# Mutations in a minibinder against a Burkholderiaceae ASCH domain-containing protein

The target was an ASCH domain-containing protein from Burkholderiaceae.

Target sequence: MKRGTCSLAWSWDFDGESIPAAGDIQIVLDRHGRPALVLRVTEVHIVPFDCVGAEFAASEGEGDLSLMHWRTEHWRFFTDECSRIGRVADISMPLICERFEVLYTLMPIQRSERLLTGY

Starting minibinder: EEEEEEEEEEEEEEEEISEAVEQILNAVQKYIKFVQSTDDDGDSEEQEKRLRRKIKRAIRTAKERGIPIVERKRSPNPGGEDGVFVLLIKPPKQ

Predicted complex (target, then binder):
Amino acid sequence: MKRGTCSLAWSWDFDGESIPAAGDIQIVLDRHGRPALVLRVTEVHIVPFDCVGAEFAASEGEGDLSLMHWRTEHWRFFTDECSRIGRVADISMPLICERFEVLYTLMPIQRSERLLTGY
Amino acid sequence: EEEEEEEEEEEEEEEEISEAVEQILNAVQKYIKFVQSTDDDGDSEEQEKRLRRKIKRAIRTAKERGIPIVERKRSPNPGGEDGVFVLLIKPPKQ
């Protein structure tokens, strides 16, 4: 089950928003703006892209759960993100790596898992 | 004396912030429980809208009290579903 996610630290700075911290509550909305999940952030680590390990990559629950798949897809995505914010992607670019737990969810559980996959 | 007043004011502010966050969570929980217990029909659609408006009001109240609430497009997971959004609510420090 997906228990982790990451984002580019530079994007938070560009958008002028505070990064997540342990203890934060996240309300996940569906595409229609309806609340479907409530998460609590349990850990936050700032990790260079090339230092993300296989354990964290697997915790994101994407693809075959491999580190190689994670690196390929996230390099592509973060390169696009860097272009949006006027930065150049670099293997040491800082990622905000979060772990979380689910506090509330809609039933059935399968619907919640689809939303987490997109999270 | 002045330090004691400042500490009391900080404690009152922290309690108000905690209450505002709890108010949001309670409104969201009521919404989720309603959706779980109700079939799709016309009468339930109106009640759903009322519960969503209560969530919006609770969020607005929290913002007015200075609680950092960030709306973000979901973190990029290649292959994920479009349109998933996250509201990030930062509870007060303990």
């Amino acid at each position: 089950m997906k228990r982790g996610t990451c984002s580019l630290a530079w994007s938070w700075d560009f958008d002028g928003e505070s990064i997540p911290a342990a203890g934060d509550i996240q309300i996940v909305l569906d595409r229609h703006g309806r609340p479907a999940l409530v998460l609590r952030v349990t850990e936050v680590h700032i990790v260079p892209f090339d230092c993300v390990g296989a354990e964290f990559a697997a915790s994101e629950g994407e693809g075959d759960l491999s580190l190689m798949h994670w690196r390929t897809e996230h390099w592509r995505f973060f390169t696009d993100e860097c272009s949006r914010i006027g930065r150049v992607a670099d293997i040491s670019m800082p990622l905000i790596c979060e772990r979380f737990e689910v506090l509330y969810t809609l039933m059935p559980i399968q619907r919640s898992e689809r939303l987490l996959t997109g999270y | 004396e002045e330090e004691e007043e400042e500490e009391e004011e900080e404690e009152e502010e922290e309690e108000e912030i905690s209450e505002a966050v709890e108010q949001i969570l309670n409104a969201v929980q009521k919404y989720i429980k309603f959706v779980q217990s109700t079939d799709d029909d016309g009468d339930s659609e109106e009640q759903e809208k009322r519960l969503r408006r209560k969530i919006k009001r609770a969020i607005r109240t929290a913002k007015e009290r200075g609680i950092p609430i960030v709306e973000r497009k979901r973190s990029p997971n290649p292959g994920g579903e479009d349109g998933v959004f996250v509201l990030l609510i930062k509870p007060p420090k303990q």

Nothing was tested at the bench; all structures and binding effects are model predictions.

1. R72A/L88F/I89L came out behind the starting design in the prediction. In that parent, R72 lay against target W12, L88 contacted target W12, P20, D24 and Q26, and I89 paired its backbone with target I25 while touching target I27. The mutant could not be placed reliably, so the responsible mutation remained unknown.

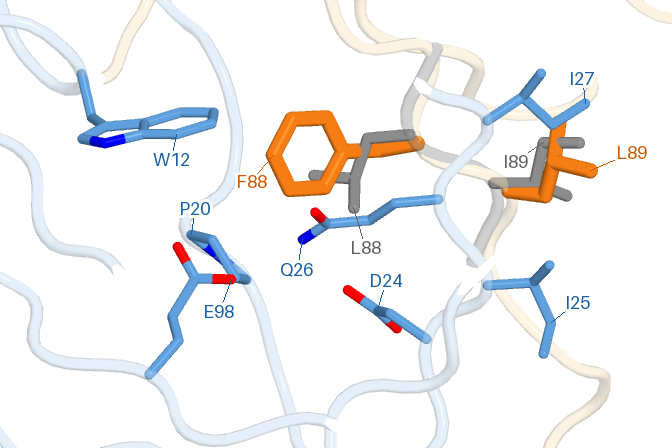
L88F/I89L near target W12, I25 and I27, with old side chains in gray, new ones in orange and target residues in blue. In every panel, a dashed line is a polar contact in that particular model; the text follows the consensus of the predictions, so the two can differ.

2. P76I/V86I was predicted to be tolerated, without gain, and was not kept. The binder shifted, and loop residue 76 went from resting on target F77 to grazing target T5 and E62. In the second strand, I86 still touched target Q26 but exchanged target Y119 for V28, suggesting room for either branched side chain.

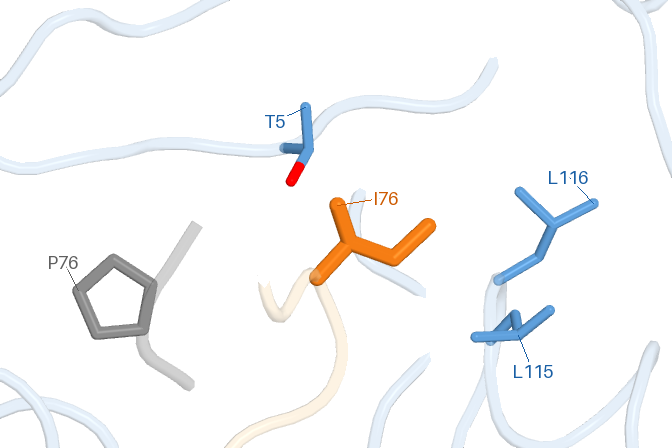
P76I with target T5, L115 and L116, the old binder overlaid on the new pose.

3. R72N/K90I was level with the parent by the score, and the parent stayed. N72 still contacted target W12, whereas I90 lost the lysine's salt bridge to target D24 and its hydrogen bond to the target I19 backbone. The binder moved, and new contacts from V28 and R74 may have offset the losses.

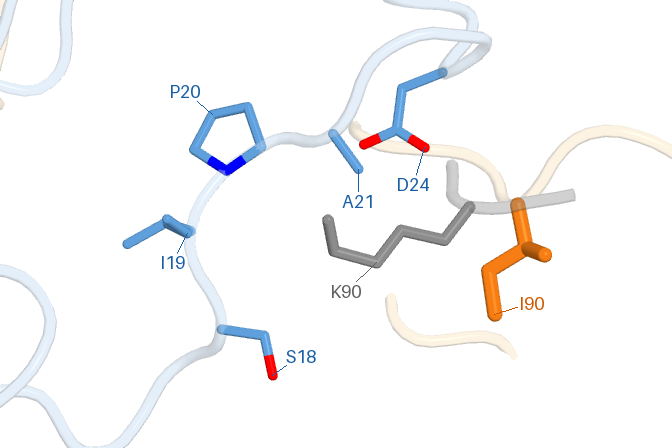
K90I beside target S18, I19 and D24.

4. K90M alone made no real difference to the prediction and was not adopted. Methionine lay against target D24 without the salt bridge or the hydrogen bond to target I19. Those polar contacts were apparently dispensable in this parent.

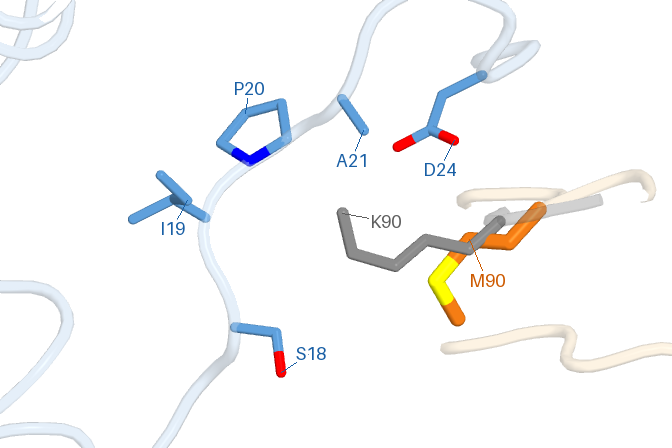
K90M with target S18, I19 and D24.

5. Y31N/P78M was predicted to be damaging. Y31, in the first helix, had rested on target P35, and loop residue P78 on target H74 and F77. No dependable pose emerged. Losing either ring could have removed useful packing, but the mutations were not separated.

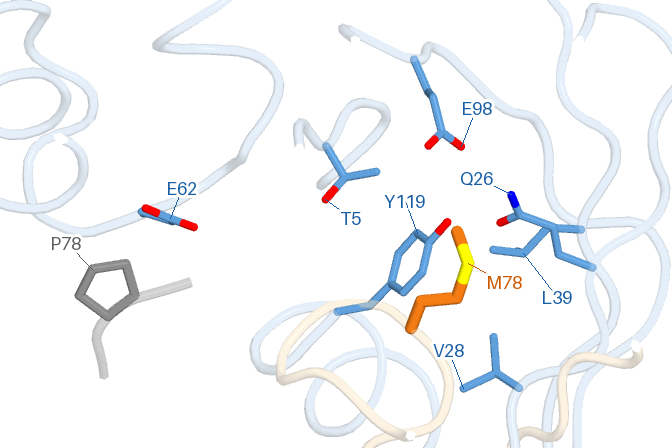
P78M near target T5, V28 and Y119, the variant overlaid on the earlier pose.

6. Q36N/R72K/D82P was superior by the score and became the parent. In the first helix, N36 kept the glutamine's hydrogen bond to the target T105 backbone and its contact with L106, and also bonded to the target M107 backbone. In the first strand, K72 stayed on target W12 and added a salt bridge to target E17. Residue 82 only brushed target R31 before and after. The new polar contacts plausibly helped, though no mutation could be credited individually.

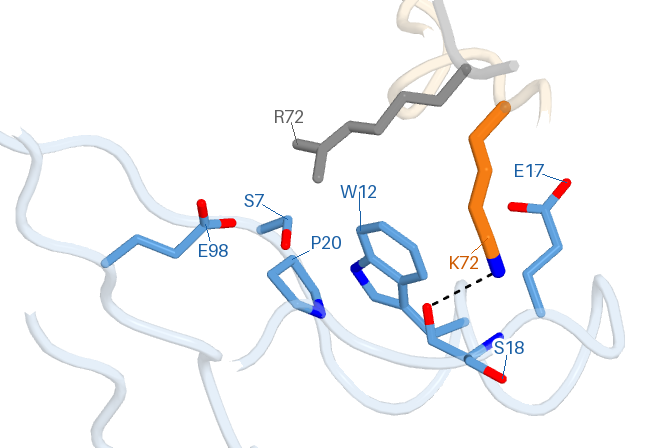
R72K beside target W12 and E17.

7. L25A/N77I was expected to be a much weaker binder. L25 had only skimmed target I25, V38 and Y104, and N77 target F77 and Y119, yet the mutant had no reliable pose. Such light contacts did not explain the loss; an effect on the binder's own fold was possible.

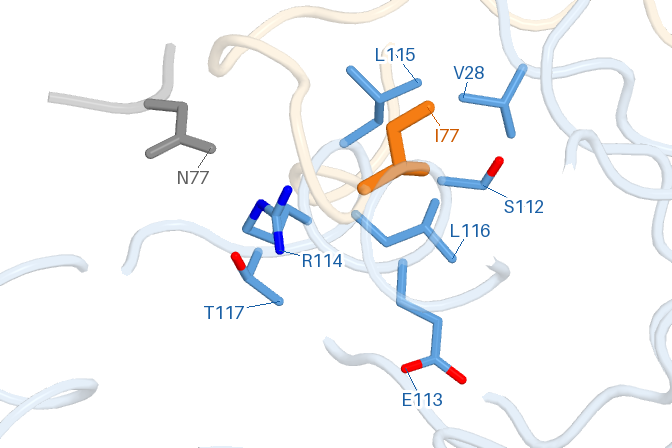
N77I near target R114, L115 and L116, the variant overlaid on the earlier pose.

8. With E71D/I89A, the prediction fell far behind the parent. E71 had merely grazed target E17, but I89 had paired with target I25 and covered target I27. Neither replacement held a steady contact, and the pose shifted. Alanine can still form backbone hydrogen bonds, so the missing hydrophobic bulk was the likelier cause.

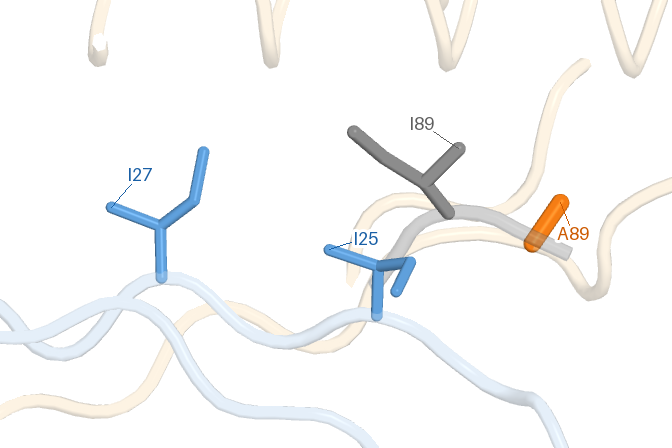
I89A with target I25 and I27.

9. K72E/K90I was predicted to be severely damaging. E72 lost the salt bridge to target E17 and scarcely reached target W12. I90 traded its contacts with target S18, I19 and D24 for I25 as the binder shifted. Since K90I had been tolerated in design 3, albeit in another background, suspicion fell on placing a negative charge near an acidic patch.

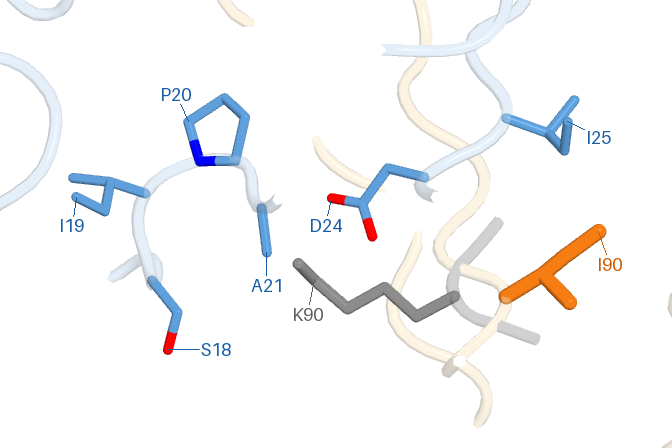
K90I among target I19, D24 and I25.

10. I32R was inferior by the score. In the first helix, I32 had rested on target Y104, T105 and L106; arginine kept Y104 and L106 but lost T105. The pose moved, breaking the N36 hydrogen bond to target T105 and the K72 salt bridge to target E17. A long, charged side chain seemed ill suited to this largely hydrophobic surface.

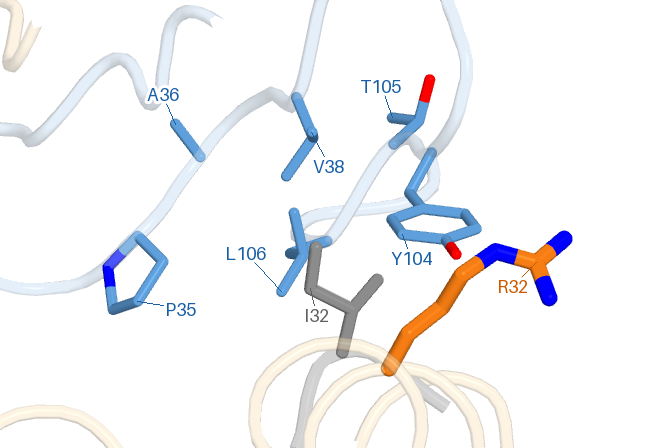
I32R against target Y104, T105 and L106.

11. R52L was predicted to be advantageous and was carried forward. In the second helix, R52 had hydrogen-bonded to the target H32 backbone while lying against target R34. Leucine gave up the bond but kept the packing, probably relieving repulsion between the arginines. Elsewhere, Y31 and E48 gained polar contacts with target R114, and V35 formed a backbone hydrogen bond to target Q110.

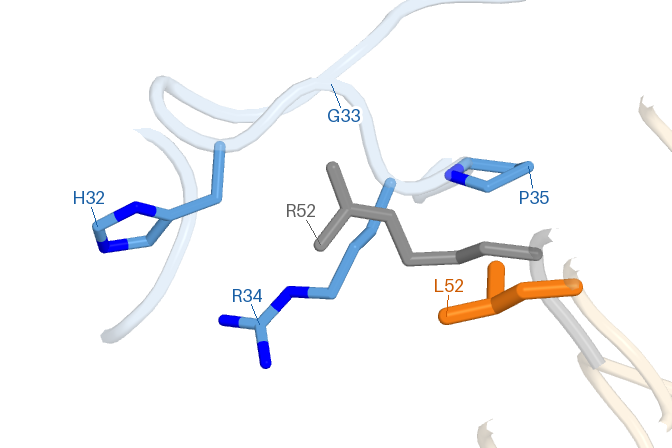
R52L beside target H32 and R34.

12. I32M/K72A/L88F came out far behind in the prediction. M32 retained the isoleucine's contacts and spread onto target P35 through V38, and F88 touched target W12 and Q26 as leucine had. A72, however, lost target W12 and the salt bridges to target D15 and E17. That was the most visible local loss, though not an isolated one; the recent bonds to target Q110 and R114 also disappeared.

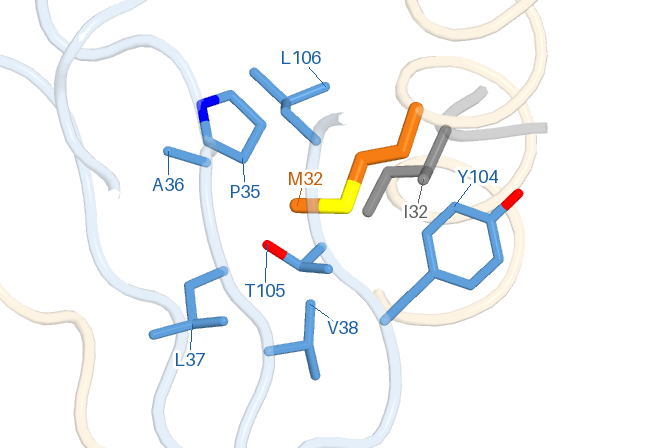
I32M with target P35, V38, Y104 and L106.

13. V35S alone was expected to weaken binding greatly. Valine had packed against target L106, which serine hardly reached, and the backbone hydrogen bond to target Q110 was gone. Y31 and E48 also let go of target R114. A small polar side chain probably could not hold this part of the helix against the target leucine.

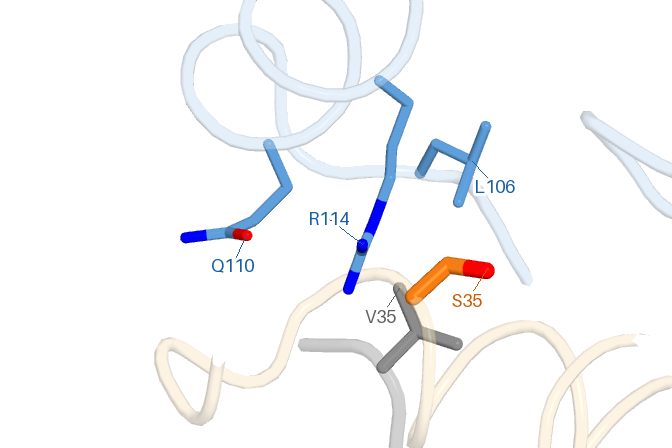
V35S near target L106, Q110 and R114.

14. By the score, L52A/R74K was far inferior. A52 no longer contacted target R34, while K74 preserved the arginine's hydrogen bond to target Q26 and salt bridge to target E98. This pointed tentatively to residue 52, where removing the positive charge may not suffice without enough bulk to reach the target.

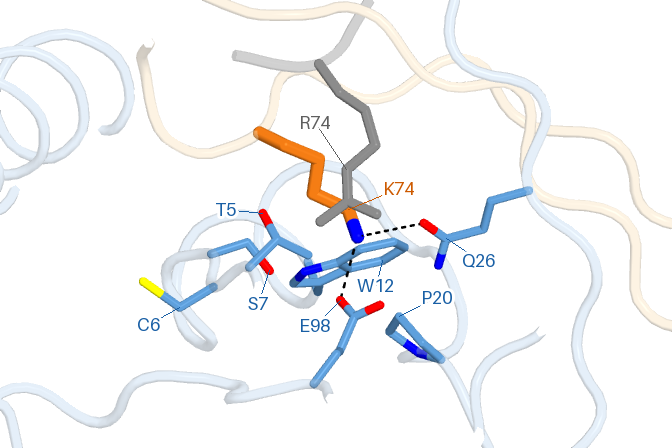
R74K with target Q26 and E98.

15. Q29R/F85T came out ahead in the prediction and became the parent. R29, in the first helix, lay on target Y104 as glutamine had. T85 kept the backbone pairing with target L29 and added packing against it, while V35 exchanged its hydrogen bond to target Q110 for packing. Threonine favors strands and arginine can lie well along an aromatic ring, but either mutation might have supplied the gain.

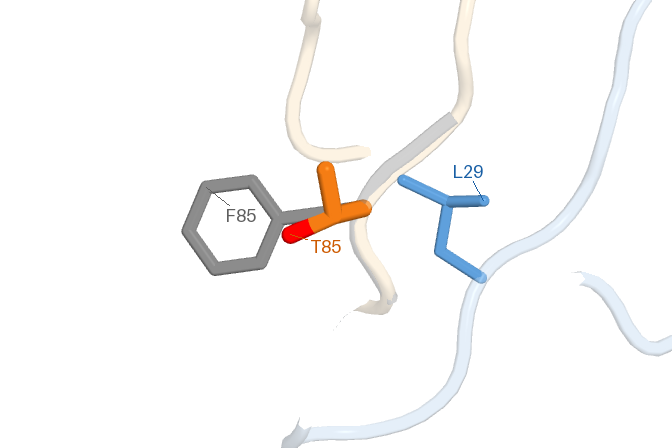
F85T beside target L29.

16. G79M/E81V was predicted to be damaging. G79 had hardly touched target E73 and F77, whereas M79 reached target V28, L37, R111 and L115. V81 replaced a hydrogen bond to target T117 with packing on L116. Binder S75 and P76 lost their contacts with target F77 and K2, respectively, suggesting that the added hydrophobic contact disturbed the loop.

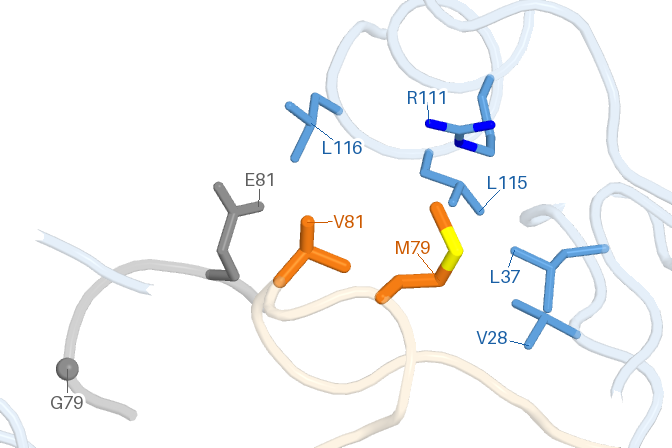
G79M/E81V with target V28, L37, L115 and L116, the old binder overlaid on the new pose.

Design 15 was the best overall, carrying Q29R/Q36N/R52L/R72K/D82P/F85T. It was far superior to the start by the score, and its interface was predicted with confidence.

Final minibinder: EEEEEEEEEEEEEEEEISEAVEQILNAVRKYIKFVNSTDDDGDSEEQEKRLLRKIKRAIRTAKERGIPIVEKKRSPNPGGEPGVTVLLIKPPKQ

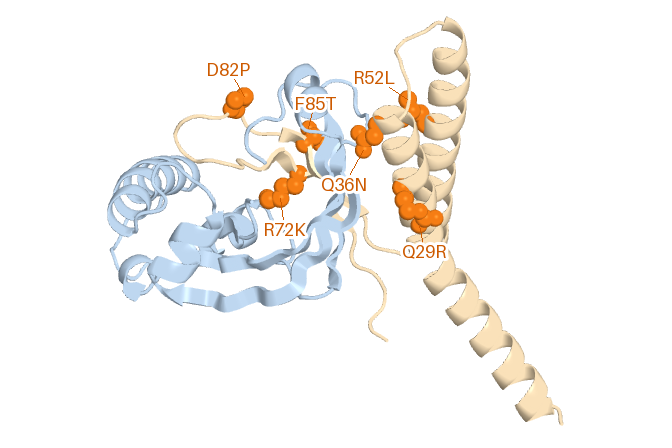
The final complex, with the target pale blue, the binder pale orange and side chains changed from the start as orange spheres.

The predictions favored a binder that paired strand residues T85, L87 and I89 with the backbone of target L29, I27 and I25, with hydrophobic bulk at 89. Along the first helix, they favored branched hydrophobic side chains at 32 and 35 against target Y104 through L106, and the best design had Y31 on target P35 and N36 bonding to the target backbone. Leucine at 52 suited target R34, with E48 supplying the opposite charge. Positive side chains at 72 and 74 complemented target D15, E17 and E98 while packing on W12, although asparagine at 72 was tolerated early on. Positions 76, 86 and 90 appeared more forgiving.

The clearest things to avoid, on these predictions, were arginine at 32 or 52 and serine at 35. Evidence from combined mutations also argued against glutamate at 72, alanine at 52, 72 or 89, and hydrophobic replacements at loop positions 77 to 79 and 81, even where they added contacts.